Nanobody variants against a bacterial DNA polymerase beta domain protein region

Target sequence: MSVETRRLIAAITPILQRNRVVSAALFGSVARGEARPDSDLDLLVEFAPDVDLLDAAGLKLELEERLGRPVDLVSRRSLKPRLAPNILADCVPIL

Starting nanobody, numbered sequentially along the chain: QVQLQESGGGLVQAGGSLRLSCTASGRTSSIAIMGWFRQAPGKEREFVATVLVSSGRTDYADSVKGRFTISRDNAKNTVYLQMNSLKPEDTAVYYCAAFAFGGKGYDLFTVYWGQGTQVTVSS

Co-folded model of the target and the binder:
Amino acid sequence: MSVETRRLIAAITPILQRNRVVSAALFGSVARGEARPDSDLDLLVEFAPDVDLLDAAGLKLELEERLGRPVDLVSRRSLKPRLAPNILADCVPIL
Amino acid sequence: QVQLQESGGGLVQAGGSLRLSCTASGRTSSIAIMGWFRQAPGKEREFVATVLVSSGRTDYADSVKGRFTISRDNAKNTVYLQMNSLKPEDTAVYYCAAFAFGGKGYDLFTVYWGQGTQVTVSS
């Protein structure tokens, strides 16, 4: 895992926790070590049961503001079954 | 895609009122949340108000609670921000936002932004 990826994880972990994320993983190009500095950040998250779509939208925007790059936020609860194998194969747990 | 058009900005005296409108067009059936954000010169864009399309649940920044009201006309795909008791610190460019399902097939939302409308509150 690169120094840049470790710094990114350290920056976002407090944001995930205060937004009631109970587990999270990186996937996609960042998780595979193939990303450029401006690549989208792909996150698979599990929220606490009382988190709704407004709360999830707030998290996405807070992460994008903090990182200055697009964040693709995927909720584990709403992950479509046909997409799950490819996403789960790449996952690197971070929370 | 989704396009957003704001209107209703302008110059108003402190204590006055304005009503902003934002109309969505294009692939509007996928919109889950509409809302308003604002950005004052030299500051970060900040949350103002949102409405969840399915339930009508609203959320507001603490700084505007009791003064601003978000509402939505589903038939016109239009969201409104009624701004009362305006203060000079409300001066900003106000942006409409729409959070839509889809786009990449795995992202929870794609976020679309309007071009912004200026609100200036004079003391």

None of these binders was made or tested; their structures and binding outcomes are all computed.

1. How does changing binder Asp59 to Tyr and Gly105 to Ile rate for binding? Prediction: Harmful, most likely. In the starting design, Asp59 grazes target Leu54, and Gly105 grazes target Lys80 and Leu83. The variant cannot be placed reliably on the target, and such faint contacts do not explain the loss.

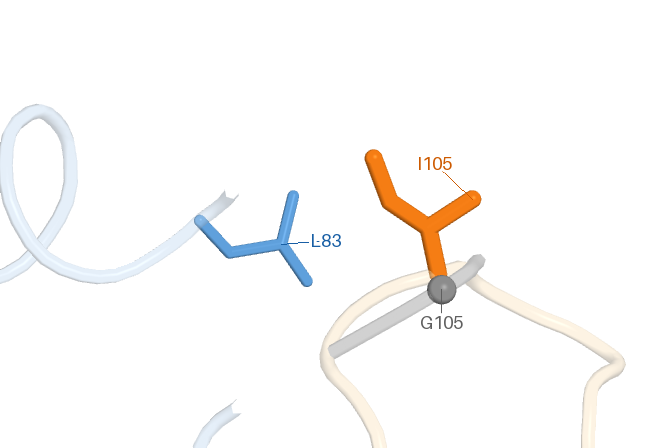
Binder Gly105 to Ile near target Leu83, with the old side chain gray, the new one orange and the target blue. Throughout, dashed lines are the polar contacts of just the one model drawn; some don't hold up in repeat predictions, and the text doesn't count them.

2. Is binder Asp107 to Leu with Val111 to Asp an upgrade? Prediction: No, a downgrade. In CDR3, Asp107 forms a salt bridge with target Lys60, which Val111 only brushes. The new binding geometry is uncertain, and this pair alone cannot show which substitution is responsible.

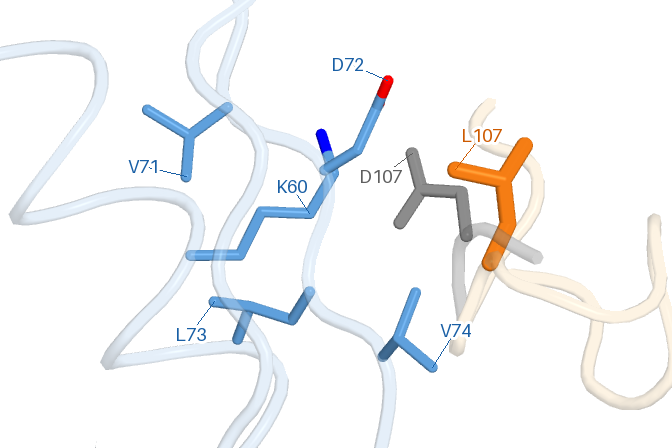
Binder Asp107 to Leu beside target Lys60, Asp72 and Leu73.

3. Is the binder improved by Arg57 to His and Tyr106 to Val? Prediction: It appears not; binding worsens. Arg57 pairs with target Asp52, while Tyr106 lies against target Phe27, Asp72, Val74 and Ile87. No dependable complex emerges, but losing either the positive charge or the aromatic bulk could be costly.

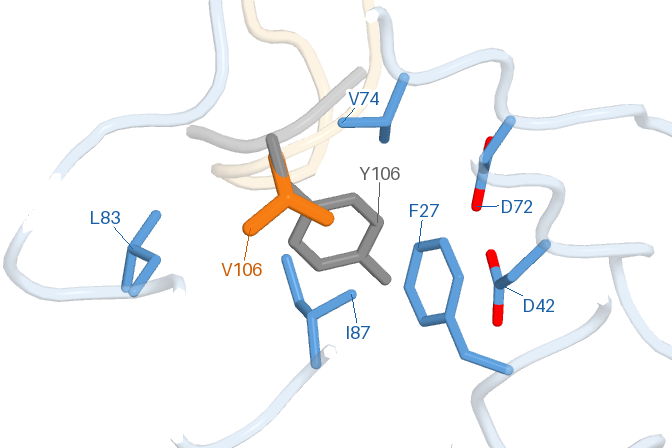
Binder Tyr106 to Val near target Phe27, Asp72, Val74 and Ile87.

4. Can binder Asp107 to Leu alone be regarded as beneficial? Prediction: Yes, it is beneficial, and this becomes the working design. Asp107 had a salt bridge to target Lys60 and a hydrogen bond to the target's Leu73 backbone, but sat near the like charge of target Asp72. Leucine simply rests against Asp72. Binder Lys104 loses its salt bridges to target Asp40 and Asp72, binder Tyr106 trades target Asp72 for Leu83, and binder Phe99 gains target Lys60. Relief of repulsion may outweigh the lost polar bonds. The result also implicates Val111 to Asp in variant 2.

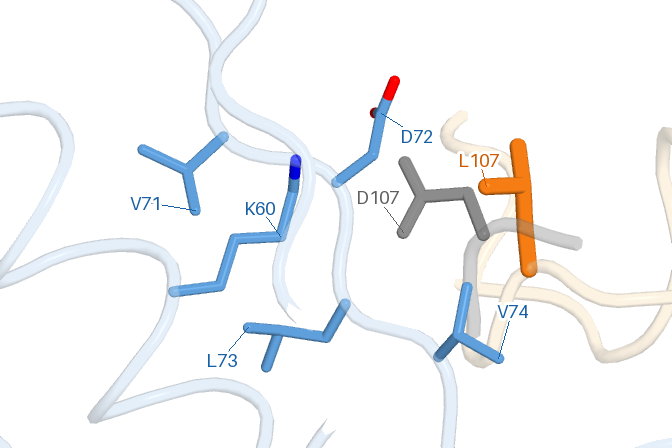
Binder Asp107 to Leu with target Lys60, Asp72 and Leu73.

5. If binder Leu52 to His were adopted, would it be worth keeping? Prediction: No, binding declines sharply. Leu52, in CDR2, sits against target Leu54. The variant has no reliable placement; a polar ring probably suits that hydrophobic helix surface poorly.

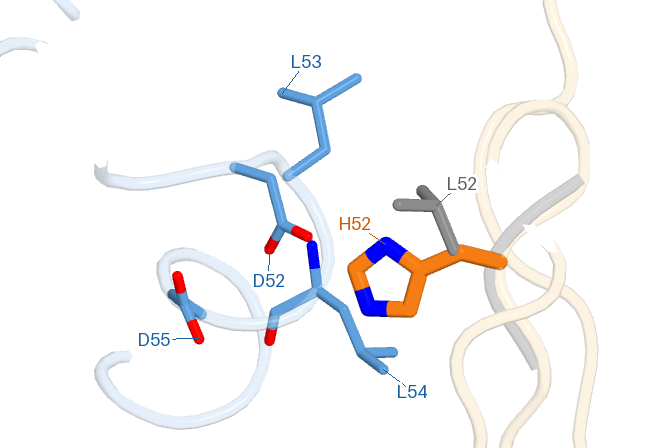
Binder Leu52 to His, overlaid on the earlier pose, near target Leu53 and Leu54.

6. Do binder Leu107 to Arg and Phe109 to His confer improved recognition? Prediction: No, recognition worsens greatly. Leu107 touches target Asp72, and Phe109 covers target Leu53, Ala56 and Ala57. The new contacts are uncertain, but added polarity over this nonpolar patch may contribute.

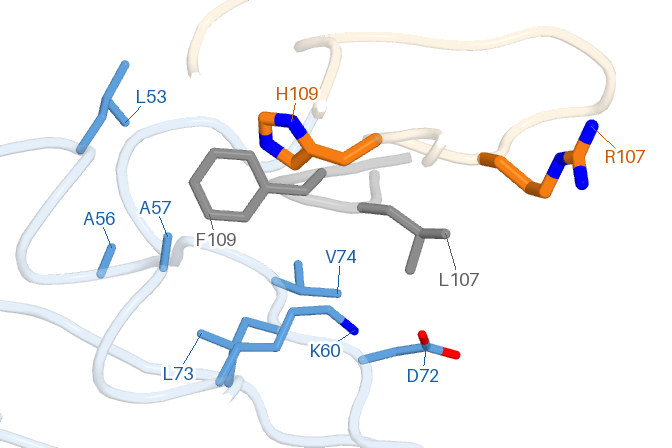
Binder Leu107 to Arg and Phe109 to His, overlaid on the earlier pose, near target Leu53, Ala56 and Asp72.

7. How does changing binder Ile33 to Trp and Lys104 to Phe rate? Prediction: Very harmful, most likely. Ile33, in CDR1, meets target Leu53 and Leu54, whereas Lys104 now has no lasting partner. Tryptophan may crowd the target helix, though no trustworthy structure shows this.

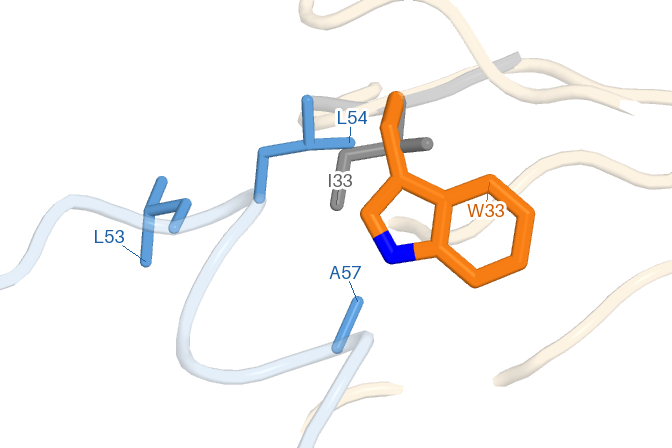
Binder Ile33 to Trp, overlaid on the earlier pose, near target Leu53, Leu54 and Ala57.

8. Is binder Arg57 to Phe with Phe99 to Asn an upgrade? Prediction: No, a major downgrade. In the working design, Arg57 forms salt bridges with target Asp52 and Asp55, and Phe99 lies across target Ala57, Lys60 and Leu61. The variant's fit is unresolved; lost charge pairing, lost nonpolar surface or both could matter.

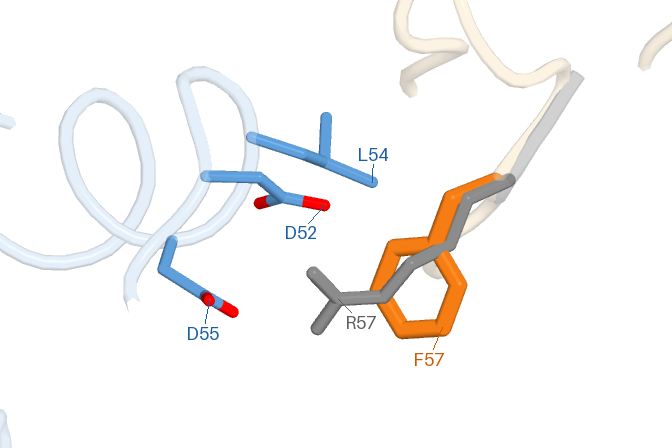
Binder Arg57 to Phe, overlaid on the earlier pose, near target Asp52, Leu54 and Asp55.

9. Is the binder improved by Lys104 to Leu and Phe109 to Leu? Prediction: It appears not; binding worsens. Lys104 makes no steady contact, so suspicion falls on position 109, where leucine may cover target Leu53, Ala56 and Ala57 less fully than a ring. With paired substitutions and no clear binding mode, that remains tentative.

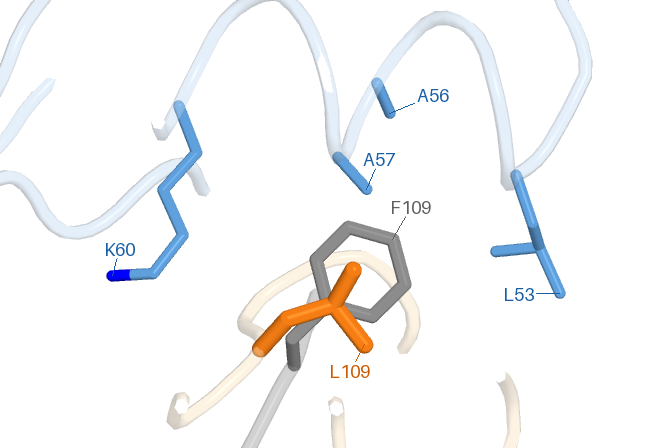
Binder Phe109 to Leu beside target Leu53, Ala56 and Ala57.

10. Can binder Ser55 to Asp with Leu107 to His be regarded as beneficial? Prediction: No, it is detrimental. Ser55 has no consistent partner, while Leu107 rests on target Asp72. Histidine may fit there less well, or the added acid may be unfavorable; the modelled complex is too uncertain to say.

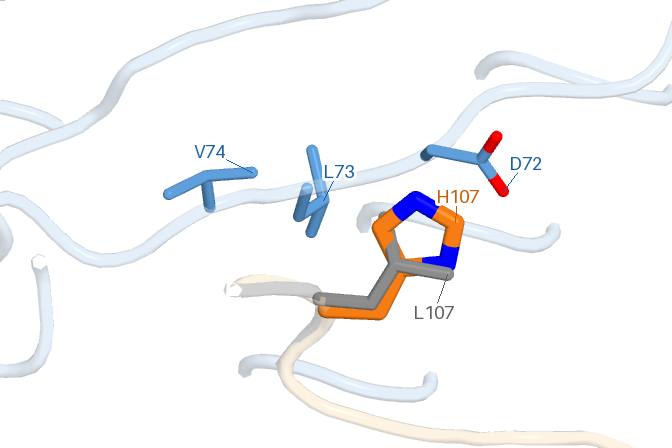
Binder Leu107 to His beside target Asp72, Leu73 and Val74.

11. If binder Phe101 to Asn and Gly103 to Glu were adopted, would they be worth keeping? Prediction: Yes, binding improves greatly, and both enter the working design. Asn101 touches target Leu53 as phenylalanine did, and position 103 has no steady contact before or after. The contacts do not explain the gain, and neither CDR3 substitution can be credited alone.

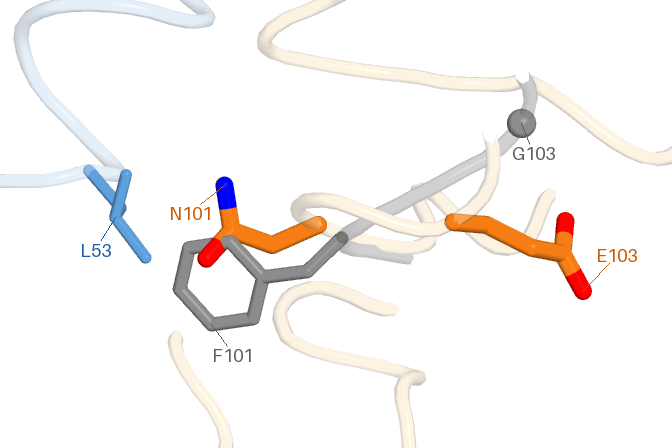
Binder Phe101 to Asn and Gly103 to Glu with target Leu53.

12. Do binder Ile33 to Val and Thr50 to Leu confer improved recognition? Prediction: Yes, recognition improves, and both are carried forward. Val33 retains target Leu53 and Leu54, and Leu50, in CDR2, settles against Leu54, which threonine only skimmed. Binder Ala32 and Leu52 also gain target Leu53. Together the substitutions seem to enclose these target leucines more snugly.

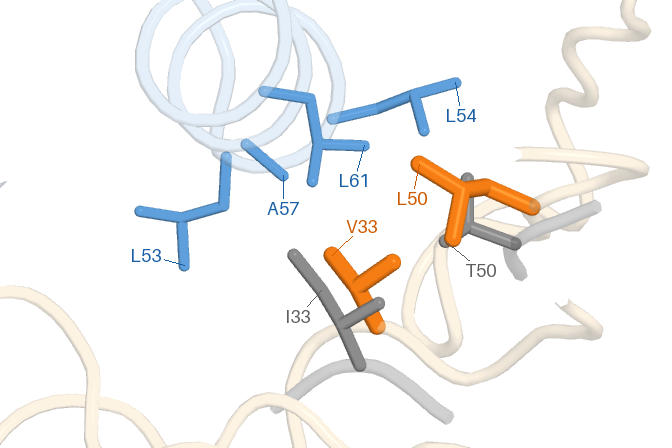
Binder Ile33 to Val and Thr50 to Leu around target Leu53 and Leu54.

13. How does changing binder Phe99 to Asn and Tyr106 to Phe rate? Prediction: Very harmful, most likely. Phe99 contacts target Ala57 and Lys60, and Tyr106 contacts target Val74 and Leu83. No convincing arrangement is found for the variant. Asn99 also featured in variant 8, suggesting that the ring at 99 matters, although Tyr106's hydroxyl may count too.

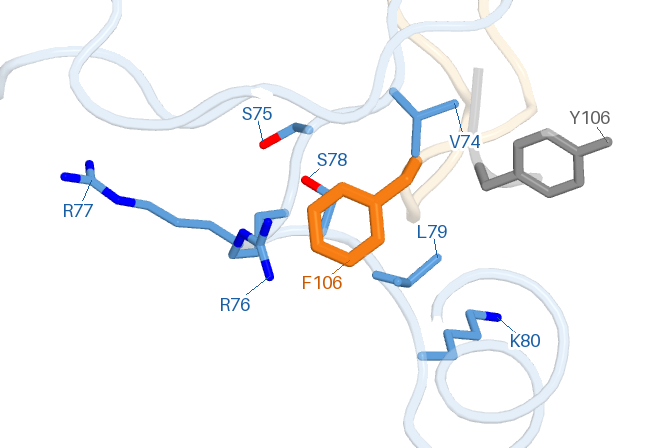
Binder Tyr106 to Phe, overlaid on the earlier pose, near target Val74 through Lys80.

14. Is binder Val33 to Trp with Tyr106 to Ile an upgrade? Prediction: No, a steep downgrade. The resulting geometry is unclear. As in variant 7, tryptophan may be too large beside target Leu53 and Leu54, while isoleucine may not span target Val74 and Leu83 as tyrosine does.

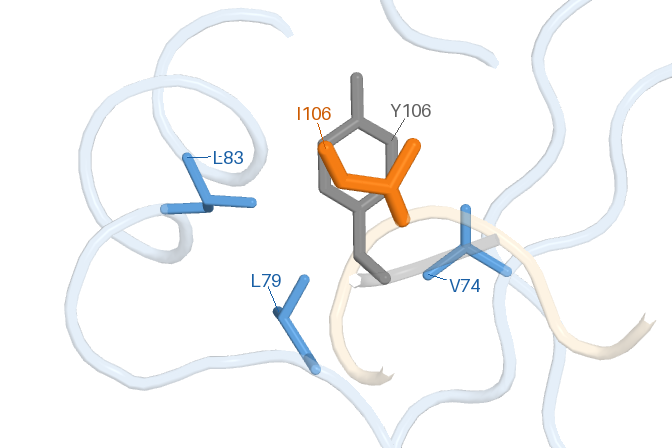
Binder Tyr106 to Ile near target Val74, Leu79 and Leu83.

15. Is the binder improved by Val111 to Trp? Prediction: It appears not; binding worsens markedly. Valine hardly reaches target Lys60, whereas tryptophan presses on target Ala57 and Leu61 and hydrogen-bonds to the Ala57 backbone. However, the binder shifts. Its Phe99 gains target Ala56 and its Leu108 gains target Asp72, but its Val33 and Asn101 lose target Leu53, and its Phe47 loses target Leu61. The added contacts apparently come at the expense of a better overall fit.

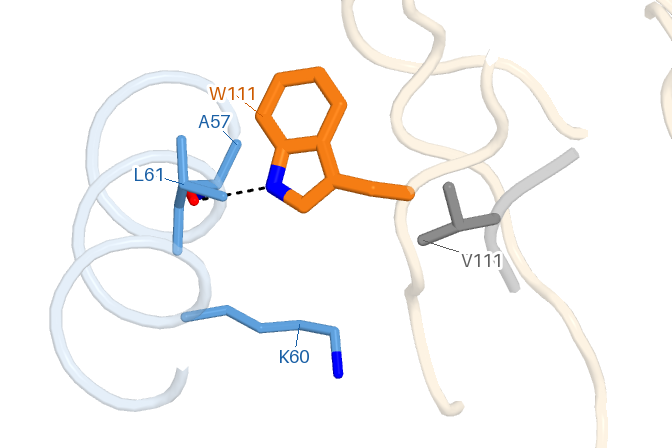
Binder Val111 to Trp beside target Ala57, Lys60 and Leu61.

16. Can binder Leu52 to Phe with Asp59 to Thr be regarded as beneficial? Prediction: No, it is strongly detrimental. Leu52 now fits against target Asp52, Leu53 and Leu54, while Asp59 only grazes Leu54. The variant's placement is doubtful, but a rigid ring may overfill the space at binder position 52.

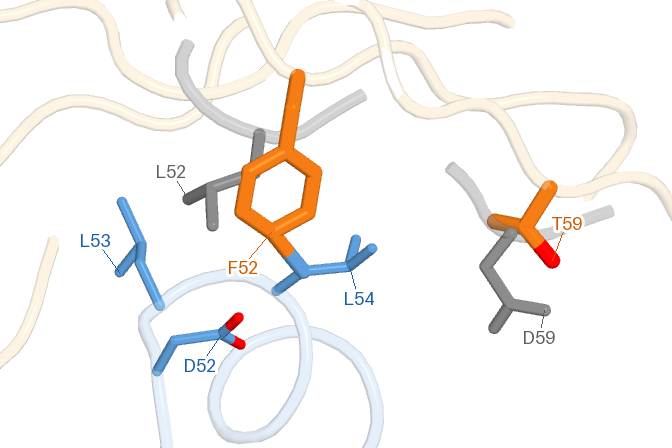
Binder Leu52 to Phe and Asp59 to Thr near target Asp52, Leu53 and Leu54.

17. If binder Phe99 to Tyr and Tyr106 to Val were adopted, would they be worth keeping? Prediction: No, binding declines severely. Tyr99 preserves contact with target Ala57 and Lys60, but Val106 scarcely reaches target Val74 and Leu83, and binder Asn101 loses target Leu53. Shortening residue 106 is the likelier cause, though it is not isolated.

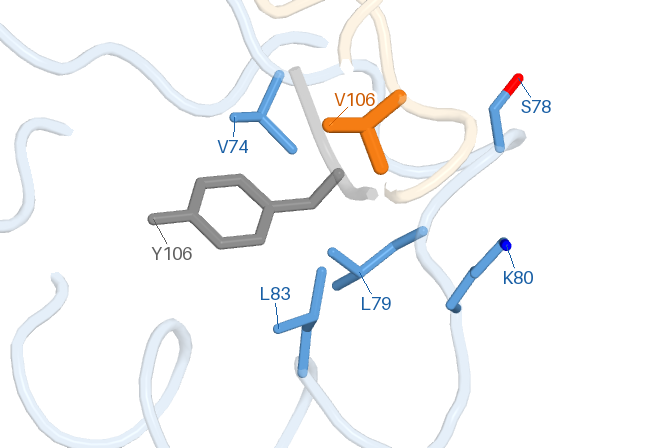
Binder Tyr106 to Val near target Val74, Leu79 and Leu83.

18. Do binder Arg57 to Leu and Asn101 to Lys confer improved recognition? Prediction: No, recognition becomes far worse. Leu57 gives up the salt bridges to target Asp52 and Asp55 and only brushes target Asp52 and Leu54. Lys101 still touches target Leu53, and binder Val33 gains target Ala57. Lost charge pairing is a plausible cause, though the lysine may contribute.

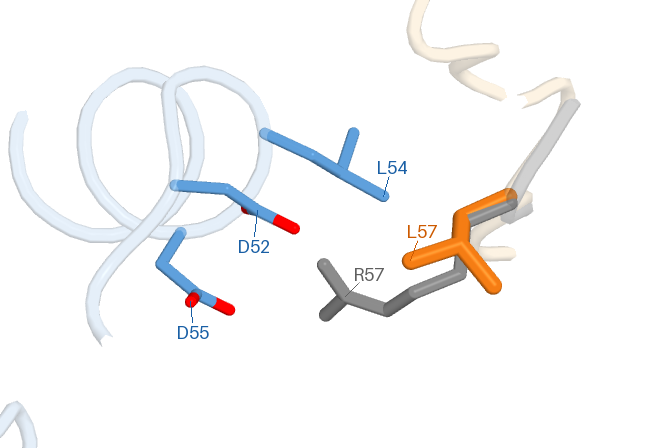
Binder Arg57 to Leu near target Asp52, Leu54 and Asp55.

The best design overall is variant 12, predicted to bind far better than the start. It carries Ile33 to Val, Thr50 to Leu, Phe101 to Asn, Gly103 to Glu and Asp107 to Leu.

Final sequence: QVQLQESGGGLVQAGGSLRLSCTASGRTSSIAVMGWFRQAPGKEREFVALVLVSSGRTDYADSVKGRFTISRDNAKNTVYLQMNSLKPEDTAVYYCAAFANGEKGYLLFTVYWGQGTQVTVSS

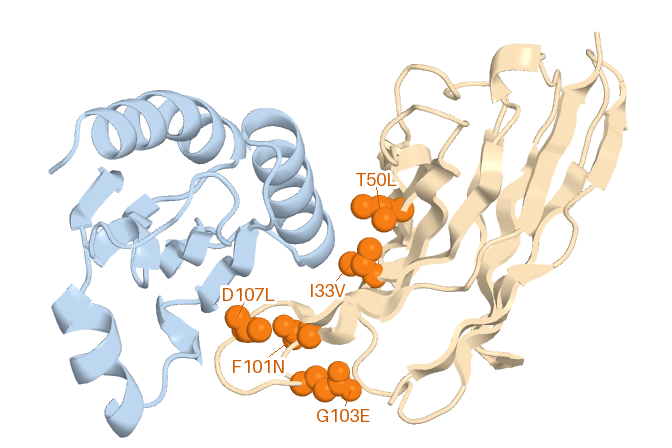
The final complex, with the target pale blue, the binder pale orange and side chains that differ from the start as orange spheres.

The predictions favor a close hydrophobic fit around target Leu53 and Leu54, supplied by modest aliphatic side chains at binder positions 32, 33, 50 and 52. Beside these, binder Arg57 provides a positive charge for target Asp52 and Asp55. Binder rings cover more of that helix: Phe99 and Phe109 around target Ala57, and framework Phe37 and Phe47 on target Leu61.

Along the target strand, the predictions favor binder Tyr106 reaching target Val74 and Leu83, leucine rather than an acid at 107 beside target Asp72, and a backbone hydrogen bond from binder Leu108 to target Leu73. Binder Asn101 and Glu103 are favored as a pair, for unclear reasons.

The clearest things to avoid in the binder are histidine at 52 and tryptophan or aspartate at 111. Paired substitutions also argue, less directly, against bulky rings at 33 or 52 and against replacing Arg57, Phe99, Tyr106 or Phe109.